The target is a DJ-1/PfpI domain-containing protein from Alcanivoracaceae, and the sequence used here may be just one domain of it. The site combines helices and neighboring loops, with nonpolar patches set among charged, mostly acidic side chains.

Target sequence: MNLDKPLLMLVTSASEMGENQPTGLWLEEFAVPYLLFKENKIPVVVASPKGGRIPVDPNSAPDDSKKEAWAEAVDVLQNTRELEMVWEDHFAGVFVPGGHGAMFDMPDNPLVAAVMERTWAQGGLLGAVCHGPAALVGLRDEQGAPLVQNKTVACFTNSEEREVGLDEVMPFLLASRLEDLGAQLDLADDFAAHAVTDGKLVTGQNPQSSHVVAEAVINQLYSE

Starting minibinder, 63 residues: MEEDLTEEQKKRREFFLRMFKNSPAFRELARAMGLDPDFDPDNFDFDENEEPIEAVYNFYYGD

Predicted structure:
């Protein structure tokens, strides 16, 4: 295999937003990339800030046609590695699926930032989809600047957030925060499949982008 | 004397100060690697802390 190090899939441990509103991982954004990475023989480590069983957003539950197809991915989410136990390991890249949970435990977690900053500094890939780019918010490059400064990125848009009615529940509007940090947003229509590659930074807009962003990550992992 | 630093030592110290100032994750890593708990970036004894400075640099750029 071309990779000497695994890809880290870093998933949210957050199960609630605001006053006991359920949230969590958006299942498609993990399952589709995980299975595609596995089909391509990419070794994957799945970790979360708290480890263990991952809260899945109830609105992302698979329909009957997806239950069998995603069963292996769901099984993996029952016992994830704790980030504190793996963050010093070497990774070829870090991929952050979304779900609104990511807005609450990714941007301010020092271990998330450490593993992602180290991976970036060593020339590794950073990927994220939907709200997963919240993990990029606190990252610094080797010059100390926001990592996303002058990078082209996709993320869940302000209009998508308003359409799902959660714009006042979120701690910040993700697209606006990334733009304030100096990112150049490359966004498609609401809920359209869209992924952006800017060197080793690969981002997808929404759950519908799960397959295309995973393909872009694979393509970038195998490029020079 | 500080003026006798190797080029590599200068590079590591400059990187260290930039990241310590700007990255909370870097600060936590530096402390875990043995950084002096009384560290003050404006009045810092690099000689006593050369080992953690090198260790953190190697975490980012080492094998």
């Amino acid at each position: 295999m071309n990779l000497d190090k695994p890809l880290l899939m870093l998933v949210t441990s957050a199960s609630e937003m605001g006053e006991n509103q359920p949230t969590g991982l958006w299942l498609e954004e993990f399952a589709v990339p995980y299975l595609l990475f596995k089909e391509n023989k990419i070794p994957v480590v799945v970790a979360s800030p708290k480890g263990g069983r991952i809260p899945v957003d109830p609105n992302s539950a698979p329909d009957d046609s997806k239950k069998e197809a995603w069963a292996e991915a769901v099984d993996v989410l029952q016992n994830t590695r704790e980030l504190e136990m793996v963050w010093e390991d070497h990774f070829a890249g870090v991929f952050v699926p979304g779900g609104h949970g990511a807005m609450f435990d990714m941007p301010d977690n020092p271990l998330v930032a450490a593993v992602m900053e180290r991976t970036w500094a060593q020339g590794g890939l950073l990927g994220a989809v939907c709200h997963g780019p919240a993990a990029l918010v606190g990252l610094r490059d080797e010059q100390g600047a926001p990592l996303v400064q002058n990078k082209t990125v996709a993320c869940f848009t302000n209009s998508e957030e308003r359409e799902v009615g959660l714009d006042e529940v979120m701690p910040f509007l993700l697209a606006s925060r990334l733009e304030d940090l100096g990112a150049q947003l490359d966004l498609a229509d609401d809920f359209a499949a869209h992924a952006v590659t800017d060197g080793k930074l690969v981002t997808g807009q929404n759950p519908q982008s799960s397959h295309v962003v995973a393909e872009a990550v694979i393509n970038q992992l195998y490029s020079e | 004397m500080e003026e006798d630093l190797t080029e590599e030592q200068k590079k590591r110290r400059e990187f260290f100060l930039r990241m310590f100032k700007n990255s909370p994750a870097f600060r936590e890593l530096a402390r875990a690697m043995g950084l002096d708990p009384d560290f003050d970036p404006d009045n810092f004894d690099f000689d006593e802390n050369e080992e953690p400075i090198e260790a953190v640099y190697n975490f980012y750029y080492g094998d």

At the start, the binder's first helix lies along the target loop from Arg140 to Gly144. Its second helix meets target Pro110 and Trp87, while its third sets three aromatic rings against a surface that includes target Trp87, Glu117, Arg118 and Ala121.

Each variant is made from, and compared with, the best design so far, called the reference. All structures and outcomes come from computed predictions and their interface scores, and none is confirmed by experiment.

## Variant 1

What does Arg18Ser/Glu28Ile/Tyr60Lys do, with one swap in each helix?

It scores below the reference. Binder Arg18 normally hydrogen-bonds to the backbone of target Glu142, Glu28 rests on target Pro110, and Tyr60 hydrogen-bonds to target Glu117 while lying against Arg118 and Ala121. The model cannot place the variant reliably, and the loss cannot be assigned to any one swap.

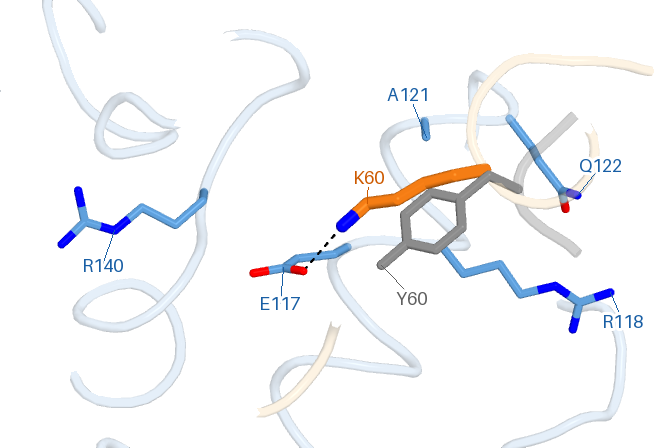
Tyr60Lys, with the old side chain in gray, the new one in orange, and target residues including Glu117, Arg118 and Ala121 in blue. Throughout, dashed lines are the polar contacts of just the one model drawn; only those that persist from model to model count as bonds in the text.

## Variant 2

How does Met19Ser/Ser23Tyr/Ala25Ile fare?

It is a predicted loss. In the reference, binder Met19 in the first helix touches target Glu142, Ser23 in the following loop touches target Arg140, and Ala25 in the second helix grazes target Pro110 and Ala113. Shrinking one side chain and enlarging two may spoil the fit, but no dependable arrangement emerges to show how.

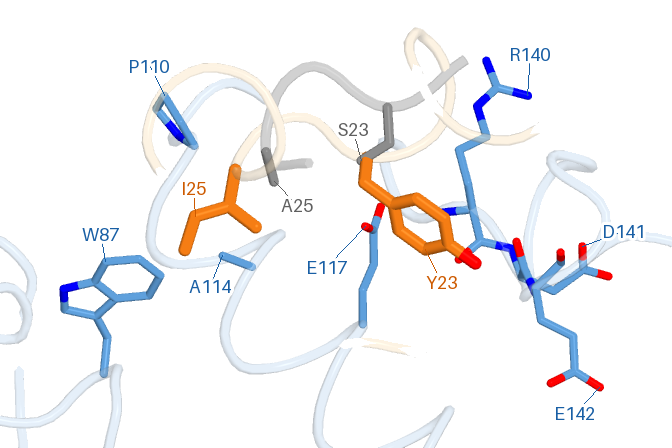
Ser23Tyr and Ala25Ile, overlaid on the reference pose, with target Pro110, Glu117 and Arg140.

## Variant 3

What follows when Tyr61Phe removes a hydroxyl from the third helix?

The variant is inferior by the score. Binder Tyr61 lies against target Ala121 and Glu142 and hydrogen-bonds to the latter. Phenylalanine keeps the ring but cannot make that bond, which may matter in this version of the binder, although the variant's placement is uncertain.

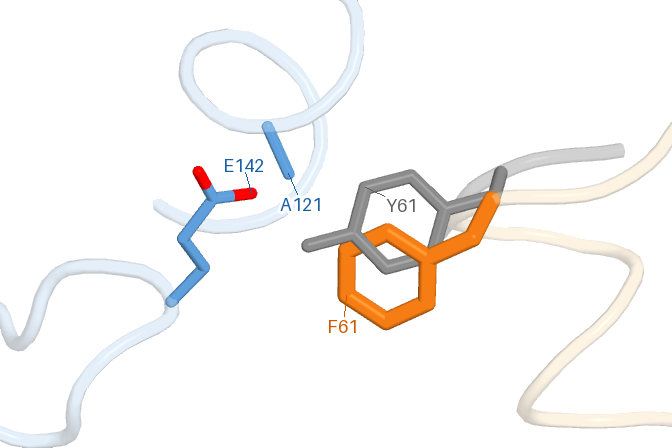
Tyr61Phe, overlaid on the reference pose, beside target Ala121 and Glu142.

## Variant 4

What comes of adding a charge to the third helix with Ala55Arg?

The result is a predicted gain, and Arg55 is carried into the new reference. Neither alanine nor arginine keeps a steady contact with the target here, so the contacts do not explain it. An effect on the binder's own fold or overall charge is possible.

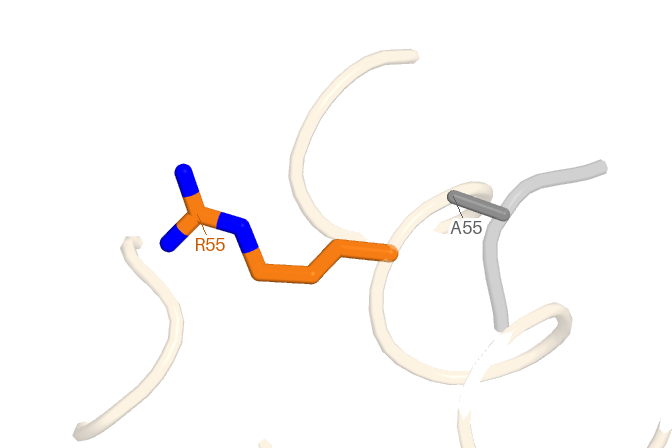
Ala55Arg, with no target residue near enough to draw.

## Variant 5

How does the first helix respond to Arg18Gly?

The swap is predicted to be damaging. It removes the binder side chain that hydrogen-bonds to the backbone of target Glu142 and leans on Gln143, and the model finds no convincing pose. Glycine also tends to loosen helices, so the cost may involve flexibility as well as missing contacts.

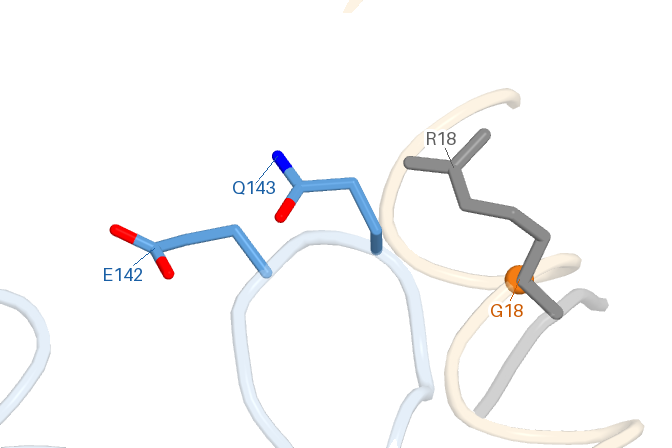
Arg18Gly next to target Glu142 and Gln143.

## Variant 6

What about an aromatic ring at the same position, Arg18Tyr?

This variant scores far below the reference. A rigid, bulky ring replaces the flexible arginine that reaches the backbone of target Glu142. It may be hard to accommodate beside that loop, though the predicted complex is too uncertain to show a clash.

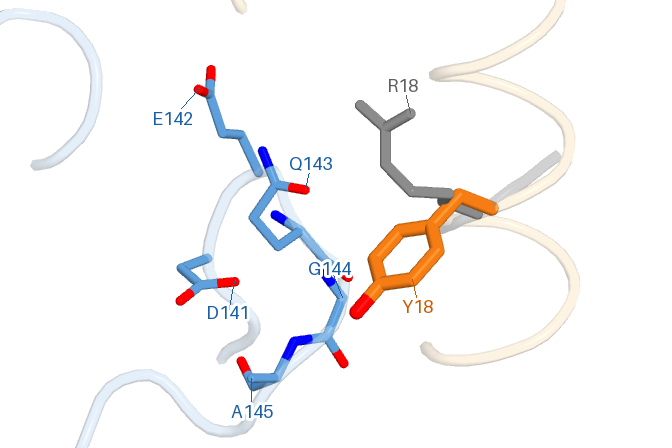
Arg18Tyr, overlaid on the reference pose, along target Asp141 to Ala145.

## Variant 7

Where does Asn22His/Ala25Met/Leu29Tyr leave the design?

It is much less likely to bind, by the model. In the reference, binder Asn22 touches target Gly144 and hydrogen-bonds through its backbone to Arg140. Binder Ala25 sits on target Pro110, and Leu29 on target Trp87 and Ala114. All three replacements are larger, so crowding is plausible, but there is no reliable pose and no way to separate their effects.

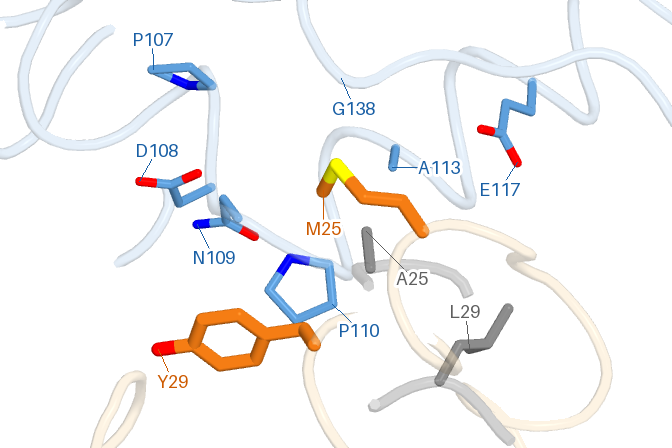
Ala25Met and Leu29Tyr near target Pro110, Ala113 and Glu117.

## Variant 8

What happens when Glu28Ala shortens a side chain in the second helix?

The design is inferior by the score. Binder Glu28 rests against the ring of target Pro110, a contact that the nonpolar stem of glutamate can supply. Alanine may be too short to do the same, though the model leaves its placement unresolved.

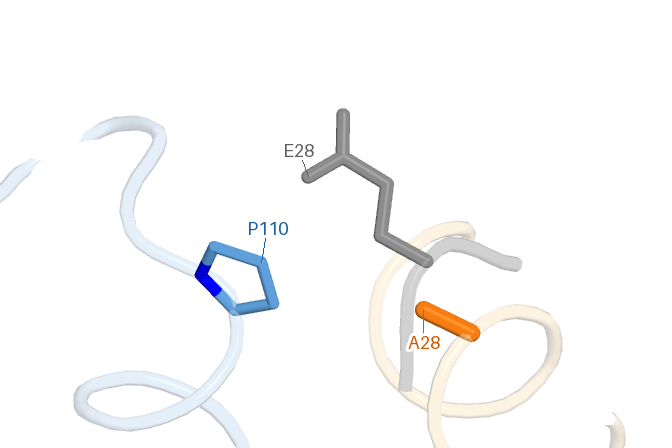
Glu28Ala beside target Pro110.

## Variant 9

And if Glu28Lys reverses the charge there?

This is also a predicted loss. Binder Lys28 lies on target Pro110 just as glutamate does, so the contacts offer no explanation. A long side chain alone does not appear to be enough.

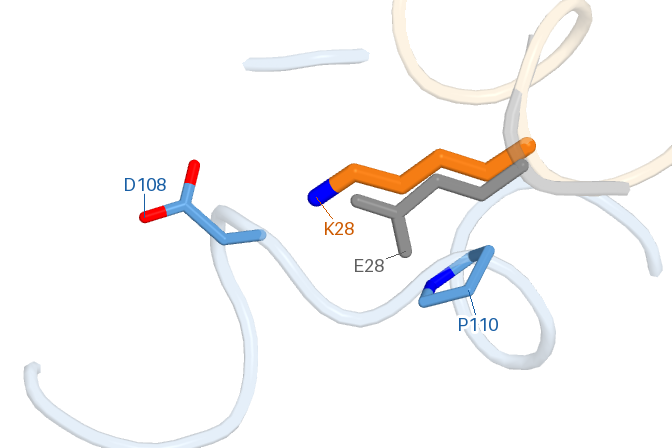
Glu28Lys with target Asp108 and Pro110.

## Variant 10

How does the larger ring of Tyr60Trp suit the third helix?

It is predicted to be very damaging. Binder Tyr60 fits against target Glu117 and Arg118, hydrogen-bonding to Glu117 and, through its backbone, to Gln122. The tryptophan variant has no trustworthy pose. Its wider ring and missing hydroxyl probably match this surface poorly.

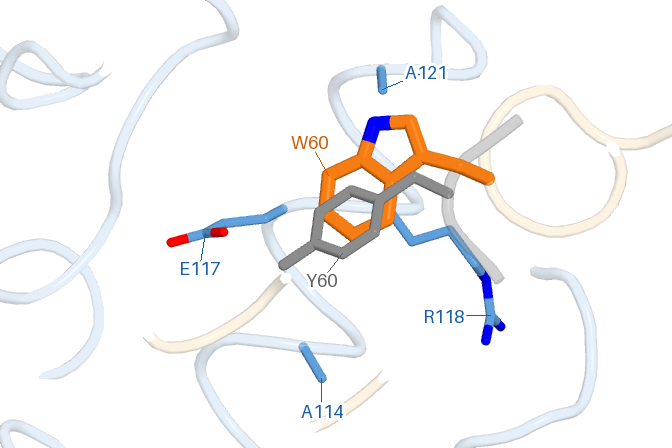
Tyr60Trp among target Ala114, Glu117, Arg118 and Ala121.

## Variant 11

What does Ala25Asn bring to the second helix?

It brings a large predicted gain, and Asn25 joins Arg55 in the reference. Binder Ala25 rests only on target Pro110, whereas asparagine touches Asp108, Pro110 and Ala113 and hydrogen-bonds to the backbone of target Pro107. A short amide is well suited to donating a hydrogen bond to an exposed backbone carbonyl. That bond and the broader packing are the likely source of the gain.

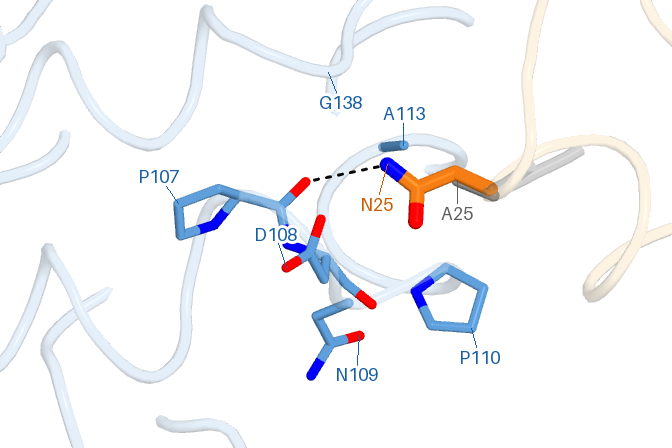
Ala25Asn with target Pro107, Asp108, Pro110 and Ala113.

## Variant 12

What is the effect of Leu17Ala in the first helix?

The variant scores below the reference. Neither residue has a lasting contact with the target, so the interface gives no direct reason. Leucine may help hold the binder's own helices together.

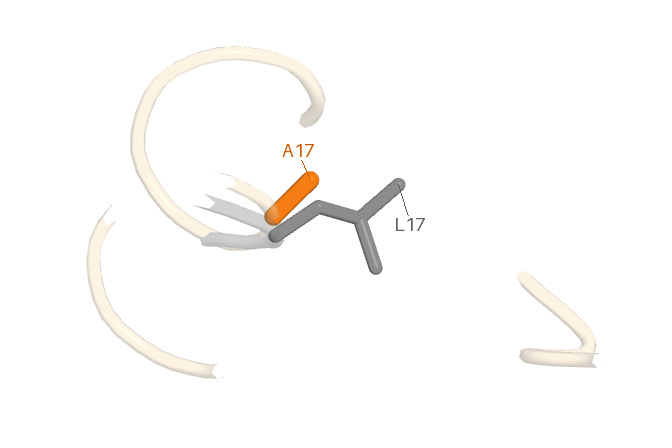
Leu17Ala, with no target residue within drawing range.

## Variant 13

How does Met19Lys, a swap between side chains of similar length, turn out?

It is far inferior by the score. In the current reference, binder Met19 lies against target Arg140. Lysine would put a positive charge beside another and give up some nonpolar surface. This is a plausible cause, though the model cannot settle on a pose for the variant.

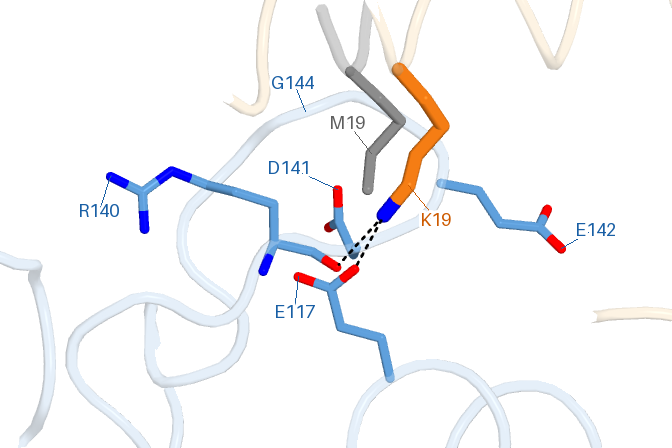
Met19Lys near target Glu117, Arg140 and Glu142.

## Variant 14

What happens with the combination Glu7Pro/Met19Lys/Pro41Leu?

It gives a large predicted loss. Binder Glu7 in the first helix and Pro41 in a loop have no steady target partners, while Met19 touches target Arg140. The variant cannot be placed with confidence. Met19Lys could account for the result by itself, so little can be inferred about the other two swaps.

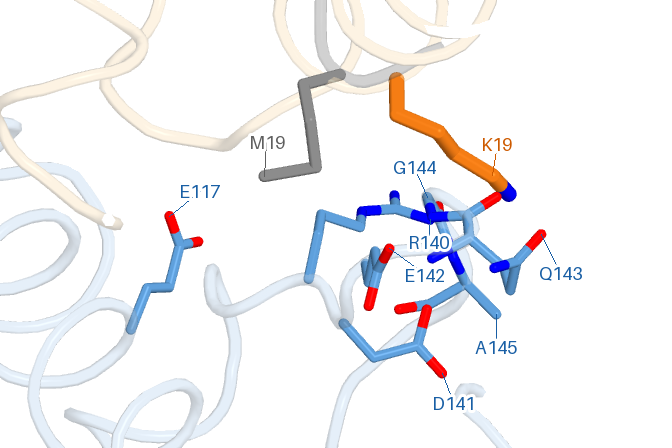
Met19Lys, overlaid on the reference pose, with target Glu117 and Arg140 to Ala145.

## Variant 15

How does Glu28Arg compare with the reference?

It is predicted to be tolerated, scoring about level, and the reference keeps Glu28. Binder Arg28 retains the contact with target Pro110 and adds a hydrogen bond to the backbone of target Asp108. An extra bond need not be a net benefit, perhaps because pinning down a flexible side chain has its own cost.

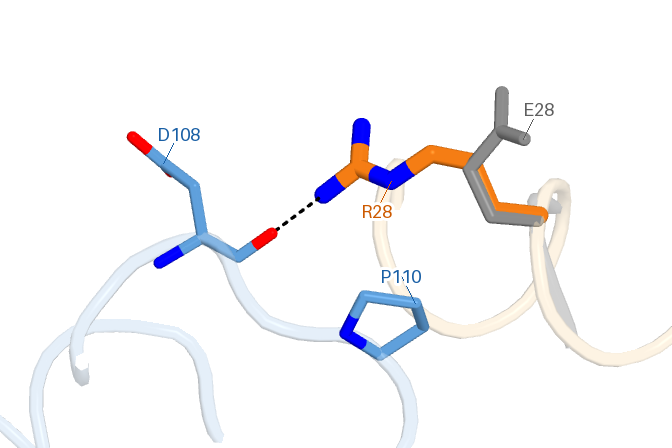
Glu28Arg beside target Asp108 and Pro110.

## Variant 16

What results when Tyr61Val trades a ring for a small branched side chain?

The design is much less likely to bind, by the model. Binder Tyr61 sits on target Ala121, but valine only brushes Gln122. Contacts also disappear in both other helices: binder Phe15 leaves target Glu142, and binder Asn25 loses its bond to target Pro107 and its contact with Asp108. This suggests that a ring at position 61 helps seat the whole binder.

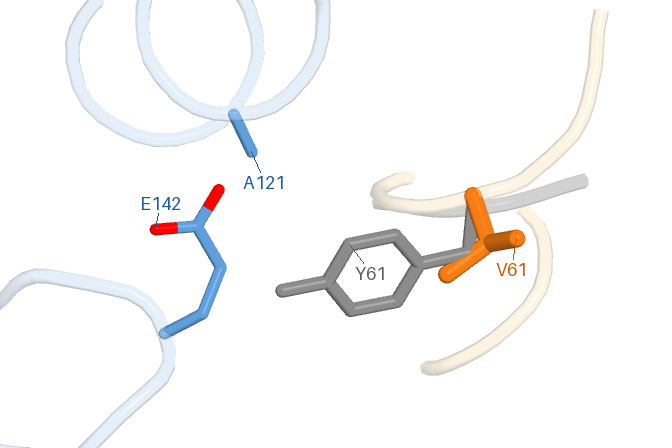
Tyr61Val with target Ala121 and Glu142.

## Variant 17

What does the model make of Arg18Thr/Tyr60Glu/Asp63Thr?

The variant scores far below the reference. The swaps replace the binder side chains that hydrogen-bond to the target's Glu142 backbone and to Glu117, along with the terminal Asp63, which only skims target His90. A glutamate at position 60 might be repelled by target Glu117, but with three swaps and no reliable pose, the cause remains open.

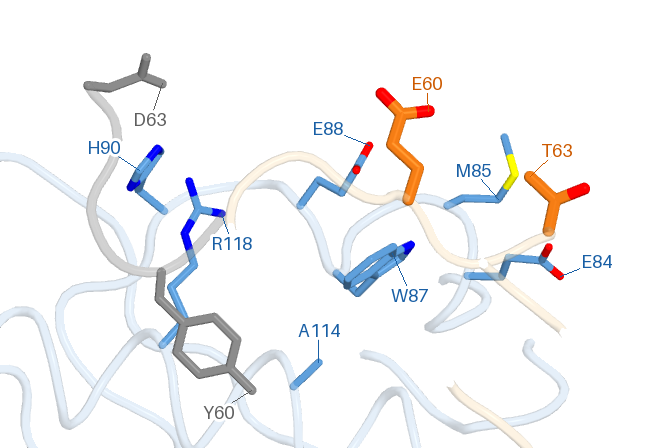
Tyr60Glu and Asp63Thr, overlaid on the reference pose, with target Trp87, Glu88, His90 and Arg118.

## Variant 18

How does Arg18Ala/Asn49Tyr/Tyr61Phe fare?

It is superior by the score, and all three swaps enter the reference. Binder Ala18 gives up the bond to the backbone of target Glu142 but still touches Gln143. Binder Phe61 keeps target Ala121 and adds Glu142, while position 49 in the third helix has no steady target contact before or after. Elsewhere, the backbone of binder Gly62 gains a hydrogen bond to target Gln122, and binder Met33 loses touch with target Trp87.

No single swap can take the credit. Tyr61Phe alone is a predicted loss in the starting design, where the tyrosine hydrogen-bonds to target Glu142. That bond is already absent from this variant's parent, which may make the hydroxyl easier to spare.

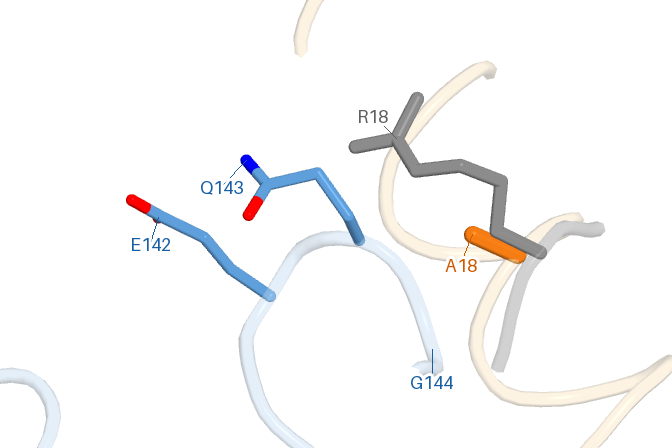
Arg18Ala beside target Glu142, Gln143 and Gly144.

## The design and its target

The best design overall is variant 18, which carries Arg18Ala/Ala25Asn/Asn49Tyr/Ala55Arg/Tyr61Phe. It scores far above the start, and its interface is predicted with confidence.

Final sequence: MEEDLTEEQKKRREFFLAMFKNSPNFRELARAMGLDPDFDPDNFDFDEYEEPIERVYNFYFGD

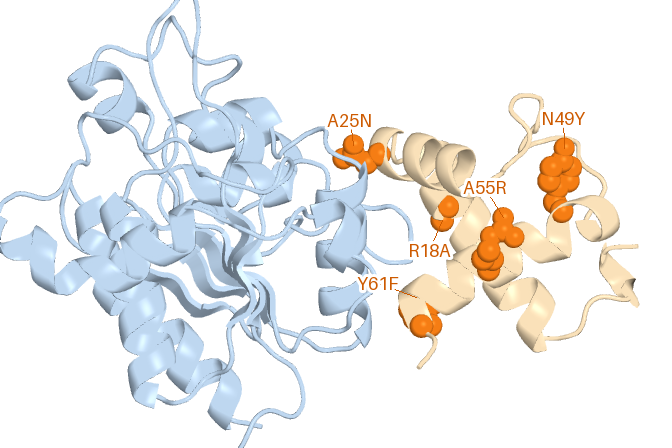
The whole final complex, with the target in pale blue, the binder in pale orange, and side chains that differ from the start as orange spheres.

The predictions favor a row of aromatic residues on the binder's third helix. Phe59, which is never varied, covers target Trp87, Glu88, Ala114 and Arg118. Position 60 favors tyrosine, hydrogen-bonded to target Glu117, and position 61 favors a ring against target Ala121, with the choice of tyrosine or phenylalanine apparently depending on the rest of the binder.

In the second helix, the clearest predicted gain from a single swap is a short amide at position 25, reaching the backbone of target Pro107. Glutamate or arginine suits position 28 over target Pro110, and Leu29 supplies nonpolar contact with target Trp87 and Ala114. In the first helix, Phe15, Met19 and Asn22 line the target loop from Arg140 to Gly144, and position 18 accepts arginine or, in the final combination, alanine. Away from the interface, the predictions favor Leu17 and Arg55 over alanine.

The single swaps to avoid, by the model, are glycine or tyrosine at binder position 18, lysine at 19, alanine or lysine at 28, tryptophan at 60 and valine at 61.